The target is the acyl-CoA thioester hydrolase YbgC.

Target sequence: MSKMLFRWPIRVYYEDTDASGVVYHARYLFFYERARTEMLREKGYNQQYMLDKQVGFVVSRMTIDYRKPAKLDDQLVVESEIMSIRGASLTFIQRIVDCKGLVISNAECLVVCVNSSQMKPIALPKSIVAEFK

Starting binder sequence: SYYRITVDIDPDFGSNPAGWRALFRSFERAARRSRDDPEARIKVIMELDVLIFVLERWGNPRLAALFRRLLRRFKRDS

A model of the two together, with the target as the first chain:
Amino acid sequence: MSKMLFRWPIRVYYEDTDASGVVYHARYLFFYERARTEMLREKGYNQQYMLDKQVGFVVSRMTIDYRKPAKLDDQLVVESEIMSIRGASLTFIQRIVDCKGLVISNAECLVVCVNSSQMKPIALPKSIVAEFK
Amino acid sequence: SYYRITVDIDPDFGSNPAGWRALFRSFERAARRSRDDPEARIKVIMELDVLIFVLERWGNPRLAALFRRLLRRFKRDS
Repeated sequence: MSKMLFRWPIRVYYEDTDASGVVYHARYLFFYERARTEMLREKGYNQQYMLDKQVGFVVSRMTIDYRKPAKLDDQLVVESEIMSIRGASLTFIQRIVDCKGLVISNAECLVVCVNSSQMKPIALPKSIVAEFK
Repeated sequence: SYYRITVDIDPDFGSNPAGWRALFRSFERAARRSRDDPEARIKVIMELDVLIFVLERWGNPRLAALFRRLLRRFKRDS
């Protein structure tokens, strides 16, 4: 049995917010992306390695629920898990949780492994499949 | 949930001129229809932001730029 849940902390900074101190909805995409990046990094797939191998991961489908607004100086956690693995794709299930444990946003993200020079789907690295199966 | 946004990109989308033109026109229509409906307006803006984010990751800066120009115009027309 693998440990499924990866947690990554986010502090909301001024740059993430509008004039009222509410986080722009588009910033949630970056919070989710950072968490996926760090999840893969923990398993040996850092950005430099990806560049050297011409391997990229791109989003093909993204569903996001915005339940409650995040605000300036909030301490959040992005929780990420892999729901399913296919030949060239990973489905991430993610959520953003505030300091009181309230889920303020959910996301389902279909990510496709690509050759970054041609942007064409390629098989997932065997080590990723083995690590998350 | 307050808002739910879904964007789905066919991997071959960038090489299909008719497909992305149709998508662009559908967002133009949605933007027009949403001018007097604040809930719909917010949803169109959010959908465009997600689409632009995804297109940039697919290495399609021309398409991302087209949708970004539409988004800016739409935000100004409030």

Every structure and outcome here is computed by prediction, and none is measured in an assay.

If you make Y3N and T6E in the starting binder, our first incumbent, predicted binding goes down. Both positions lie on the binder's first strand. Asn3 keeps the backbone hydrogen bonding to target Tyr66 but loses the packing that Tyr3 supplies. Glu6 gives up threonine's hydrogen bond to target Thr63 and only grazes that residue and Met62. Either loss could matter, and the paired edits cannot tell us which.

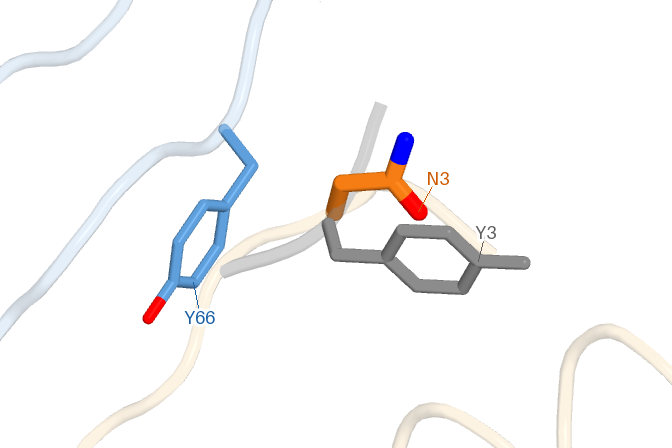
Y3N beside target Tyr66, with the old side chain in gray, the new one in orange and the target's residues in blue. Each close-up shows one of several predicted models, with close polar atoms joined by dashes; only those that persist from model to model count as bonds in the text.

The modelled grip of the F53R variant on the target loosens. Phe53, on the binder's second helix, rests against target Leu29, Phe30 and Glu33. Arginine still reaches the two hydrophobic residues and forms a salt bridge with Glu33. A new charge pair is therefore no guarantee of improvement: this largely nonpolar patch probably suits an aromatic ring better.

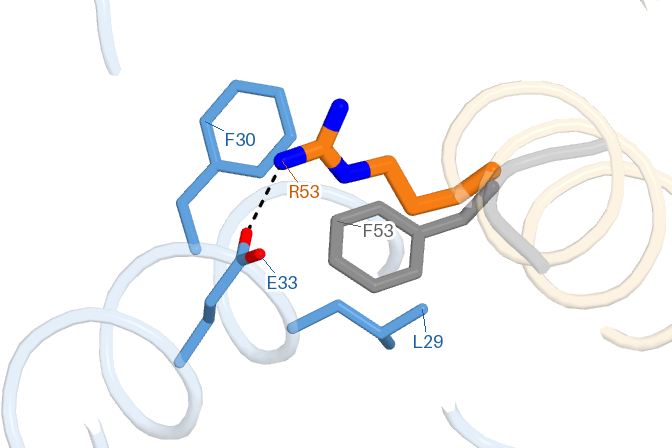
F53R with target Leu29, Phe30 and Glu33.

The F13A substitution is predicted to be roughly neutral for affinity. Position 13 sits in a binder loop, and neither phenylalanine nor alanine makes steady contact with the target, which likely explains why the ring is dispensable. The incumbent keeps Phe13.

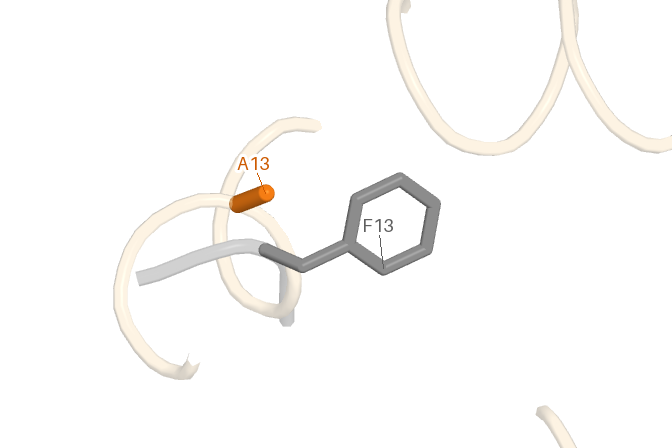
F13A, with no target residue near enough to be drawn.

Make Y2N and F53M together, and computed binding falls sharply. Binder Tyr2, in the loop before the first strand, leans on target Arg67, whereas asparagine only brushes Arg67 and Tyr66. Met53 retains target Leu29 and Phe30 and trades Glu33 for Ala26. Other binder residues adjust too: Trp58 leaves target Val114 and hydrogen bonds to Glu33, and Asp49 leaves target Ala26. Removing broad aromatic surfaces may be the cost, but we cannot divide it between the edits.

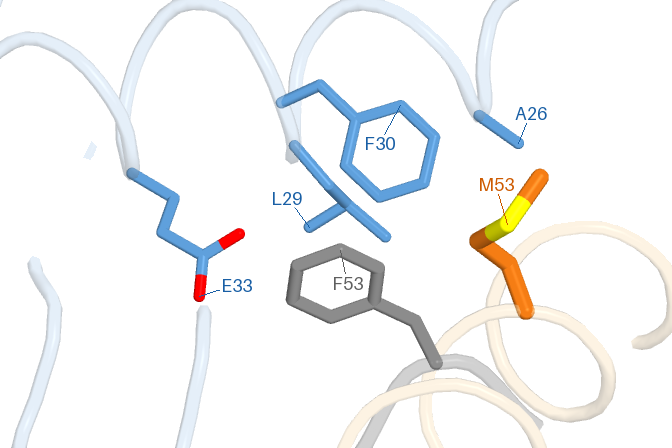
F53M with target Ala26, Leu29, Phe30 and Glu33.

With I45G and D49N, both in the binder's second helix, the predicted grip neither tightens nor loosens appreciably. Ile45 makes only glancing contact with target His25, and glycine makes no steady contact. Asn49 stays against target Ala26 but loses aspartate's hydrogen bond and packing with His25. These contacts seem to contribute little, although opposing effects could cancel. Neither edit is kept.

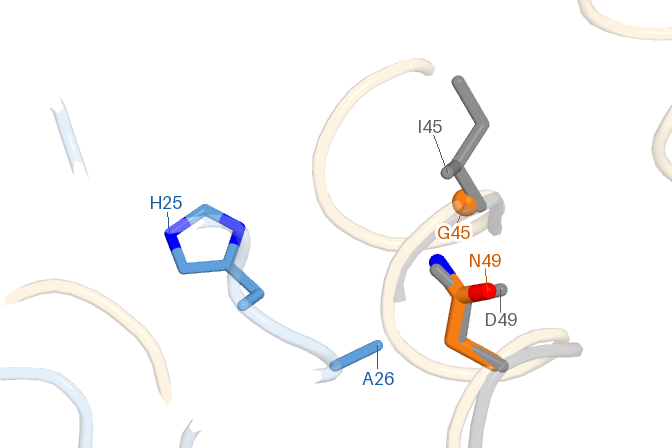
D49N and I45G with target His25 and Ala26.

The I9T and W58Y substitutions together reduce predicted affinity. On the binder's strand, Thr9 preserves the hydrogen bonding to target Ser60 and adds bonds to the backbone of Val59 and Ser60. On the helix, Trp58 packs against target Val58 and Val114 and hydrogen bonds to the Val59 backbone; Tyr58 instead packs against Val58 and Val59 and bonds to Glu33. Binder Phe53 also loses touch with Glu33. The new polar contacts may not repay the lost packing, but neither edit is tested alone.

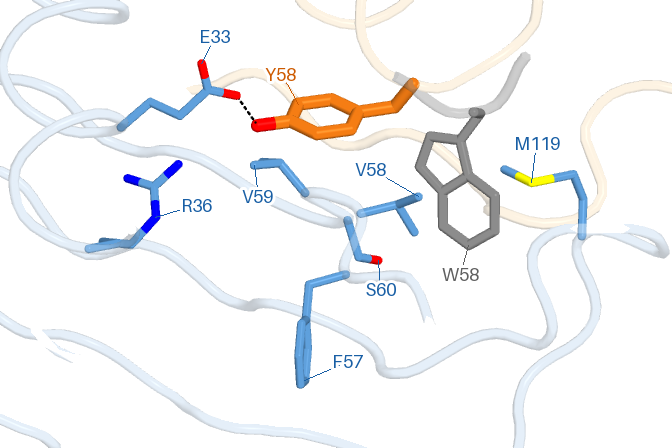
W58Y with target residues including Glu33, Val58, Val59 and Met119.

If you make M46L and W58Y, predicted binding goes up. Leu46, on the binder's second helix, packs against target His25 and Tyr66 just as methionine does, with a less flexible side chain. This time Tyr58 keeps the hydrogen bond to the backbone of target Val59, and packs against Val58 and Met119 while giving up Val114. Elsewhere, binder Thr6 gains packing against target Arg61 and Thr63, and binder Asp49 lets go of His25.

Notice that W58Y appears in both a losing and a winning pair, with different contacts in each. We cannot credit either edit alone, and both go forward in the new incumbent.

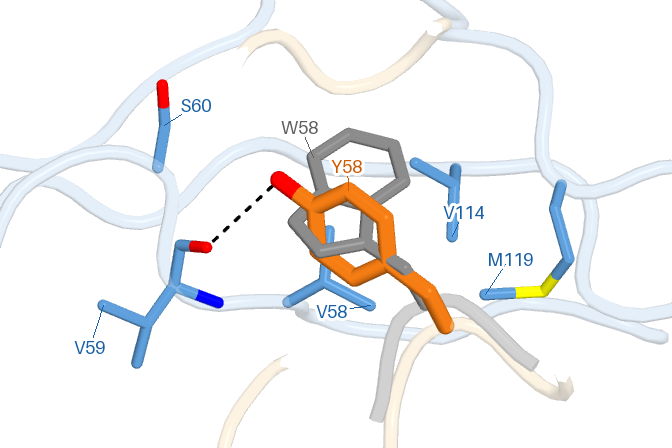
W58Y with target Val58, Val59, Ser60, Val114 and Met119.

The computed grip of the Y3I variant loosens relative to this new incumbent. Tyrosine and isoleucine at this binder strand position both show just backbone hydrogen bonding to target Tyr66, so the contacts do not explain the decline.

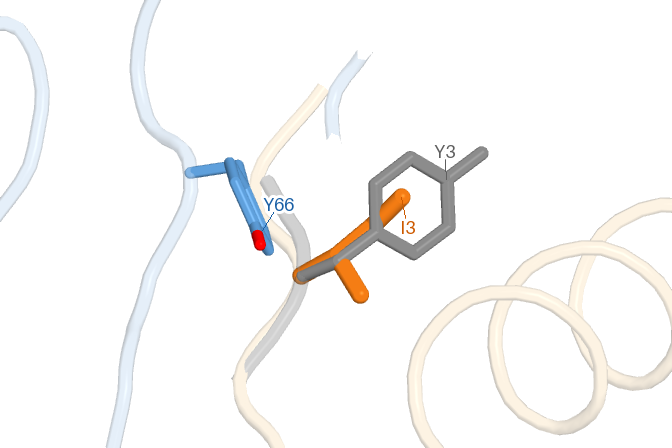
Y3I beside target Tyr66.

The R4Q substitution greatly reduces predicted affinity. Arg4, on the binder's strand, lies across target Thr63 and Asp65 and forms a salt bridge with the aspartate. Glutamine preserves the packing but replaces the salt bridge with a hydrogen bond. Because this is a single edit with a specific contact change, we can reasonably infer that positive charge matters opposite Asp65.

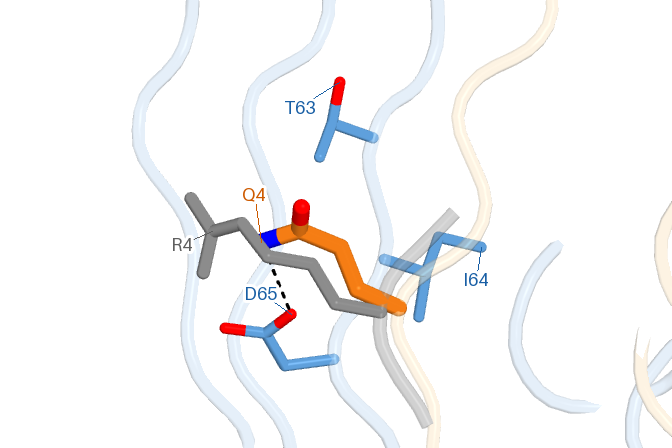
R4Q with target Thr63, Ile64 and Asp65.

Introduce Y2F and R57F, and modelled binding drops steeply. In the current incumbent, binder Tyr2 hydrogen bonds to target Asp65 and packs against Asp65 and Arg67. Phenylalanine, lacking the hydroxyl, retains only the packing. On the binder's helix, Phe57 lies against target Glu33 where Arg57 forms a salt bridge. Each edit takes a polar partner from an acidic target residue, a plausible reason for the drop, though their shares are unknown.

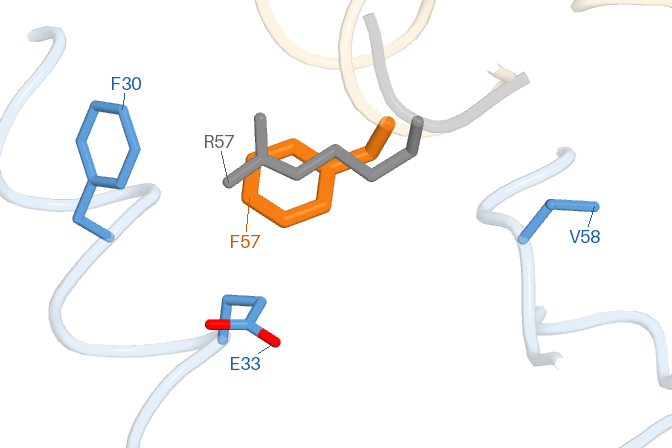
R57F with target Phe30, Glu33 and Val58.

The predicted grip of the I5Y variant loosens greatly. Ile5 sits in the middle of the binder's strand, its backbone hydrogen bonded to target Ile64. With tyrosine, the prediction cannot place the binder reliably, so there are no new contacts to trust. The bulky ring may not fit where the strands meet, but that is conjecture.

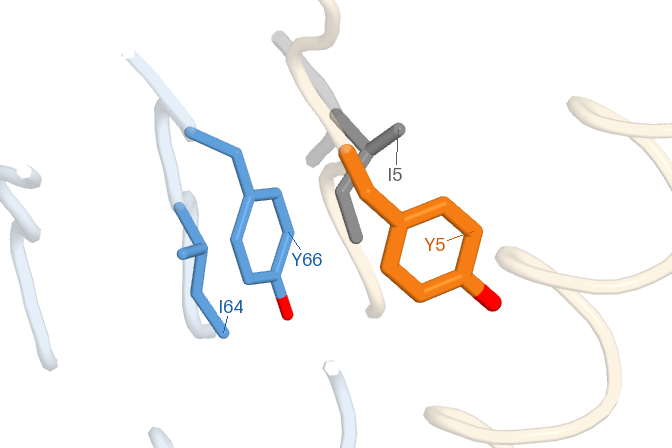
I5Y with target Ile64 and Tyr66.

The L46I substitution sharply reduces computed affinity. Binder Leu46 reaches both His25 and Tyr66 of the target, while isoleucine reaches only His25. Farther along the helix, binder Tyr58 loses its hydrogen bond to the backbone of target Val59. Leucine and isoleucine are isomers, so shape is the likely issue. Isoleucine branches close to the backbone, whereas leucine and methionine, which both reach Tyr66, do not.

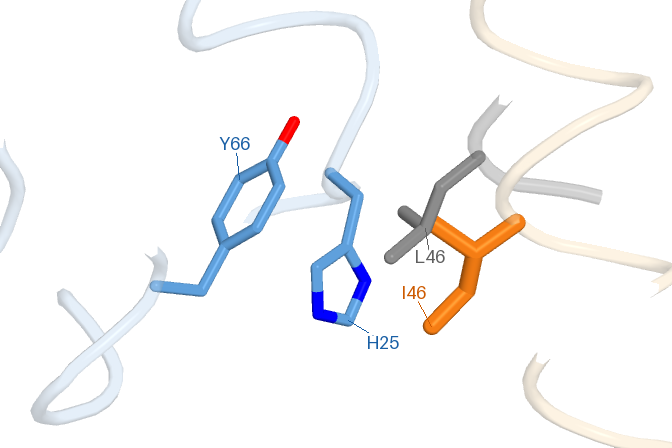
L46I with target His25 and Tyr66.

If you make I5L and V7A, predicted binding goes down a long way. In the incumbent, these binder strand residues pair through their backbones with target Ile64 and Met62, respectively. The variant has no dependable predicted placement, leaving its contacts unknown. Both edits remove beta-branched side chains, which generally favor strands, so the pairing may be destabilized. That idea also fits I5Y, but here we cannot separate the two edits.

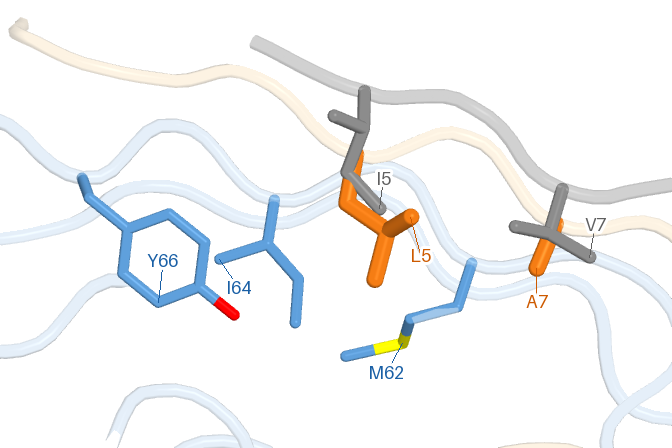
I5L and V7A with target Met62, Ile64 and Tyr66.

The modelled grip of the V54I variant tightens. Position 54, on the binder's second helix, packs against target Val59 with either side chain, and binder Thr6 loses some packing against target Thr63. No new partner accounts for the gain, though isoleucine's extra carbon may fill the space beside Val59 more snugly. V54I joins M46L and W58Y in the incumbent.

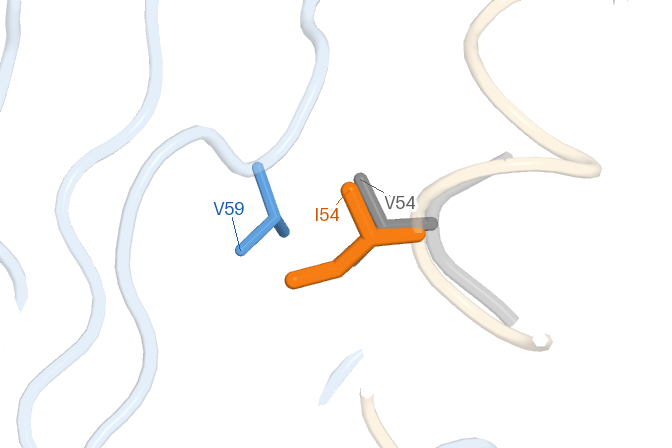
V54I beside target Val59.

The T6V substitution greatly reduces predicted affinity. Valine is nearly the same shape as threonine, with a methyl in place of the hydroxyl. At this binder strand position it packs against target Thr63 but cannot make threonine's hydrogen bond, and a new contact between binder Val50 and target Met62 does not compensate. The hydroxyl probably matters, which agrees with the loss of the same bond in the variant carrying T6E.

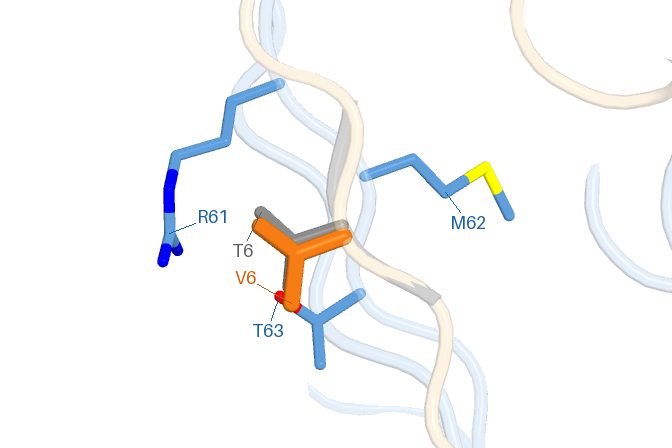
T6V with target Arg61, Met62 and Thr63.

Make Y3I again, now with Ile54 present, and computed binding falls steeply. In this incumbent, binder Tyr3 packs against target Tyr66 as well as pairing with its backbone. Isoleucine retains only the backbone bonding, while binder Ile5 and Val50 gain contacts with target Ile64 and Met62, respectively. Every replacement of Tyr3 fares worse, suggesting that the tyrosine is useful, although lost ring packing does not account for the earlier Y3I result.

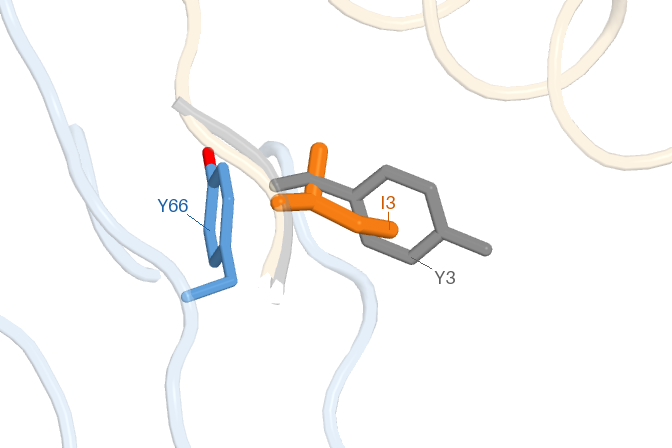
Y3I next to target Tyr66.

The best design overall thus carries M46L, V54I and W58Y. It has a confidently modelled interface and is predicted to bind better than the starting binder.

Final binder sequence: SYYRITVDIDPDFGSNPAGWRALFRSFERAARRSRDDPEARIKVILELDVLIFILERYGNPRLAALFRRLLRRFKRDS

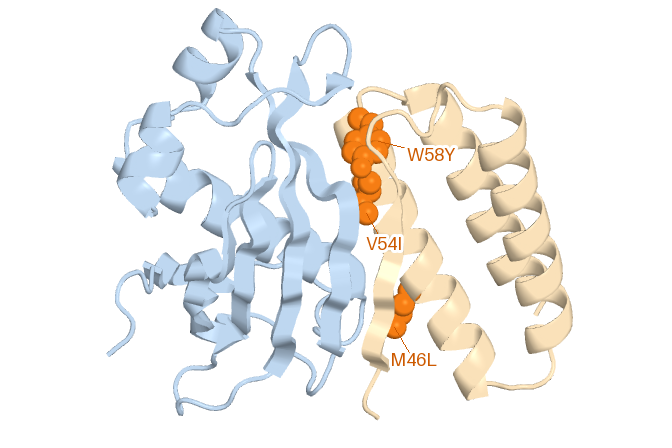
The whole final complex, with the target in pale blue, the binder in pale orange and the side chains that differ from the start as orange spheres.

What does this target want from a binder? The predictions favor, first, a strand that pairs with target Ser60, Met62, Ile64 and Tyr66. Along it, they favor tyrosine at binder position 3 beside target Tyr66, a positive charge at 4 opposite Asp65, and threonine's hydroxyl at 6 for Thr63. Beta-branched hydrophobic residues look safest at 5 and 7. Binder Tyr2, Val7 and Ile9 are changed only within losing pairs, so the case for keeping them is less direct.

Second, the predictions favor a helix that presents well-fitted side chains: leucine at binder position 46 against target His25 and Tyr66, phenylalanine at 53 over Leu29 and Phe30, and isoleucine at 54 against Val59. On evidence from paired edits only, they also favor arginine at 57 for target Glu33 and tyrosine at 58 beside target Val58 and Met119. Binder positions 13, 45 and 49 appear tolerant of the changes tried.

The changes to avoid, by these predictions, are stripping polar partners from target Asp65 and Thr63, replacing binder Tyr3, and putting a bulky ring at binder position 5, isoleucine at 46 or arginine at 53.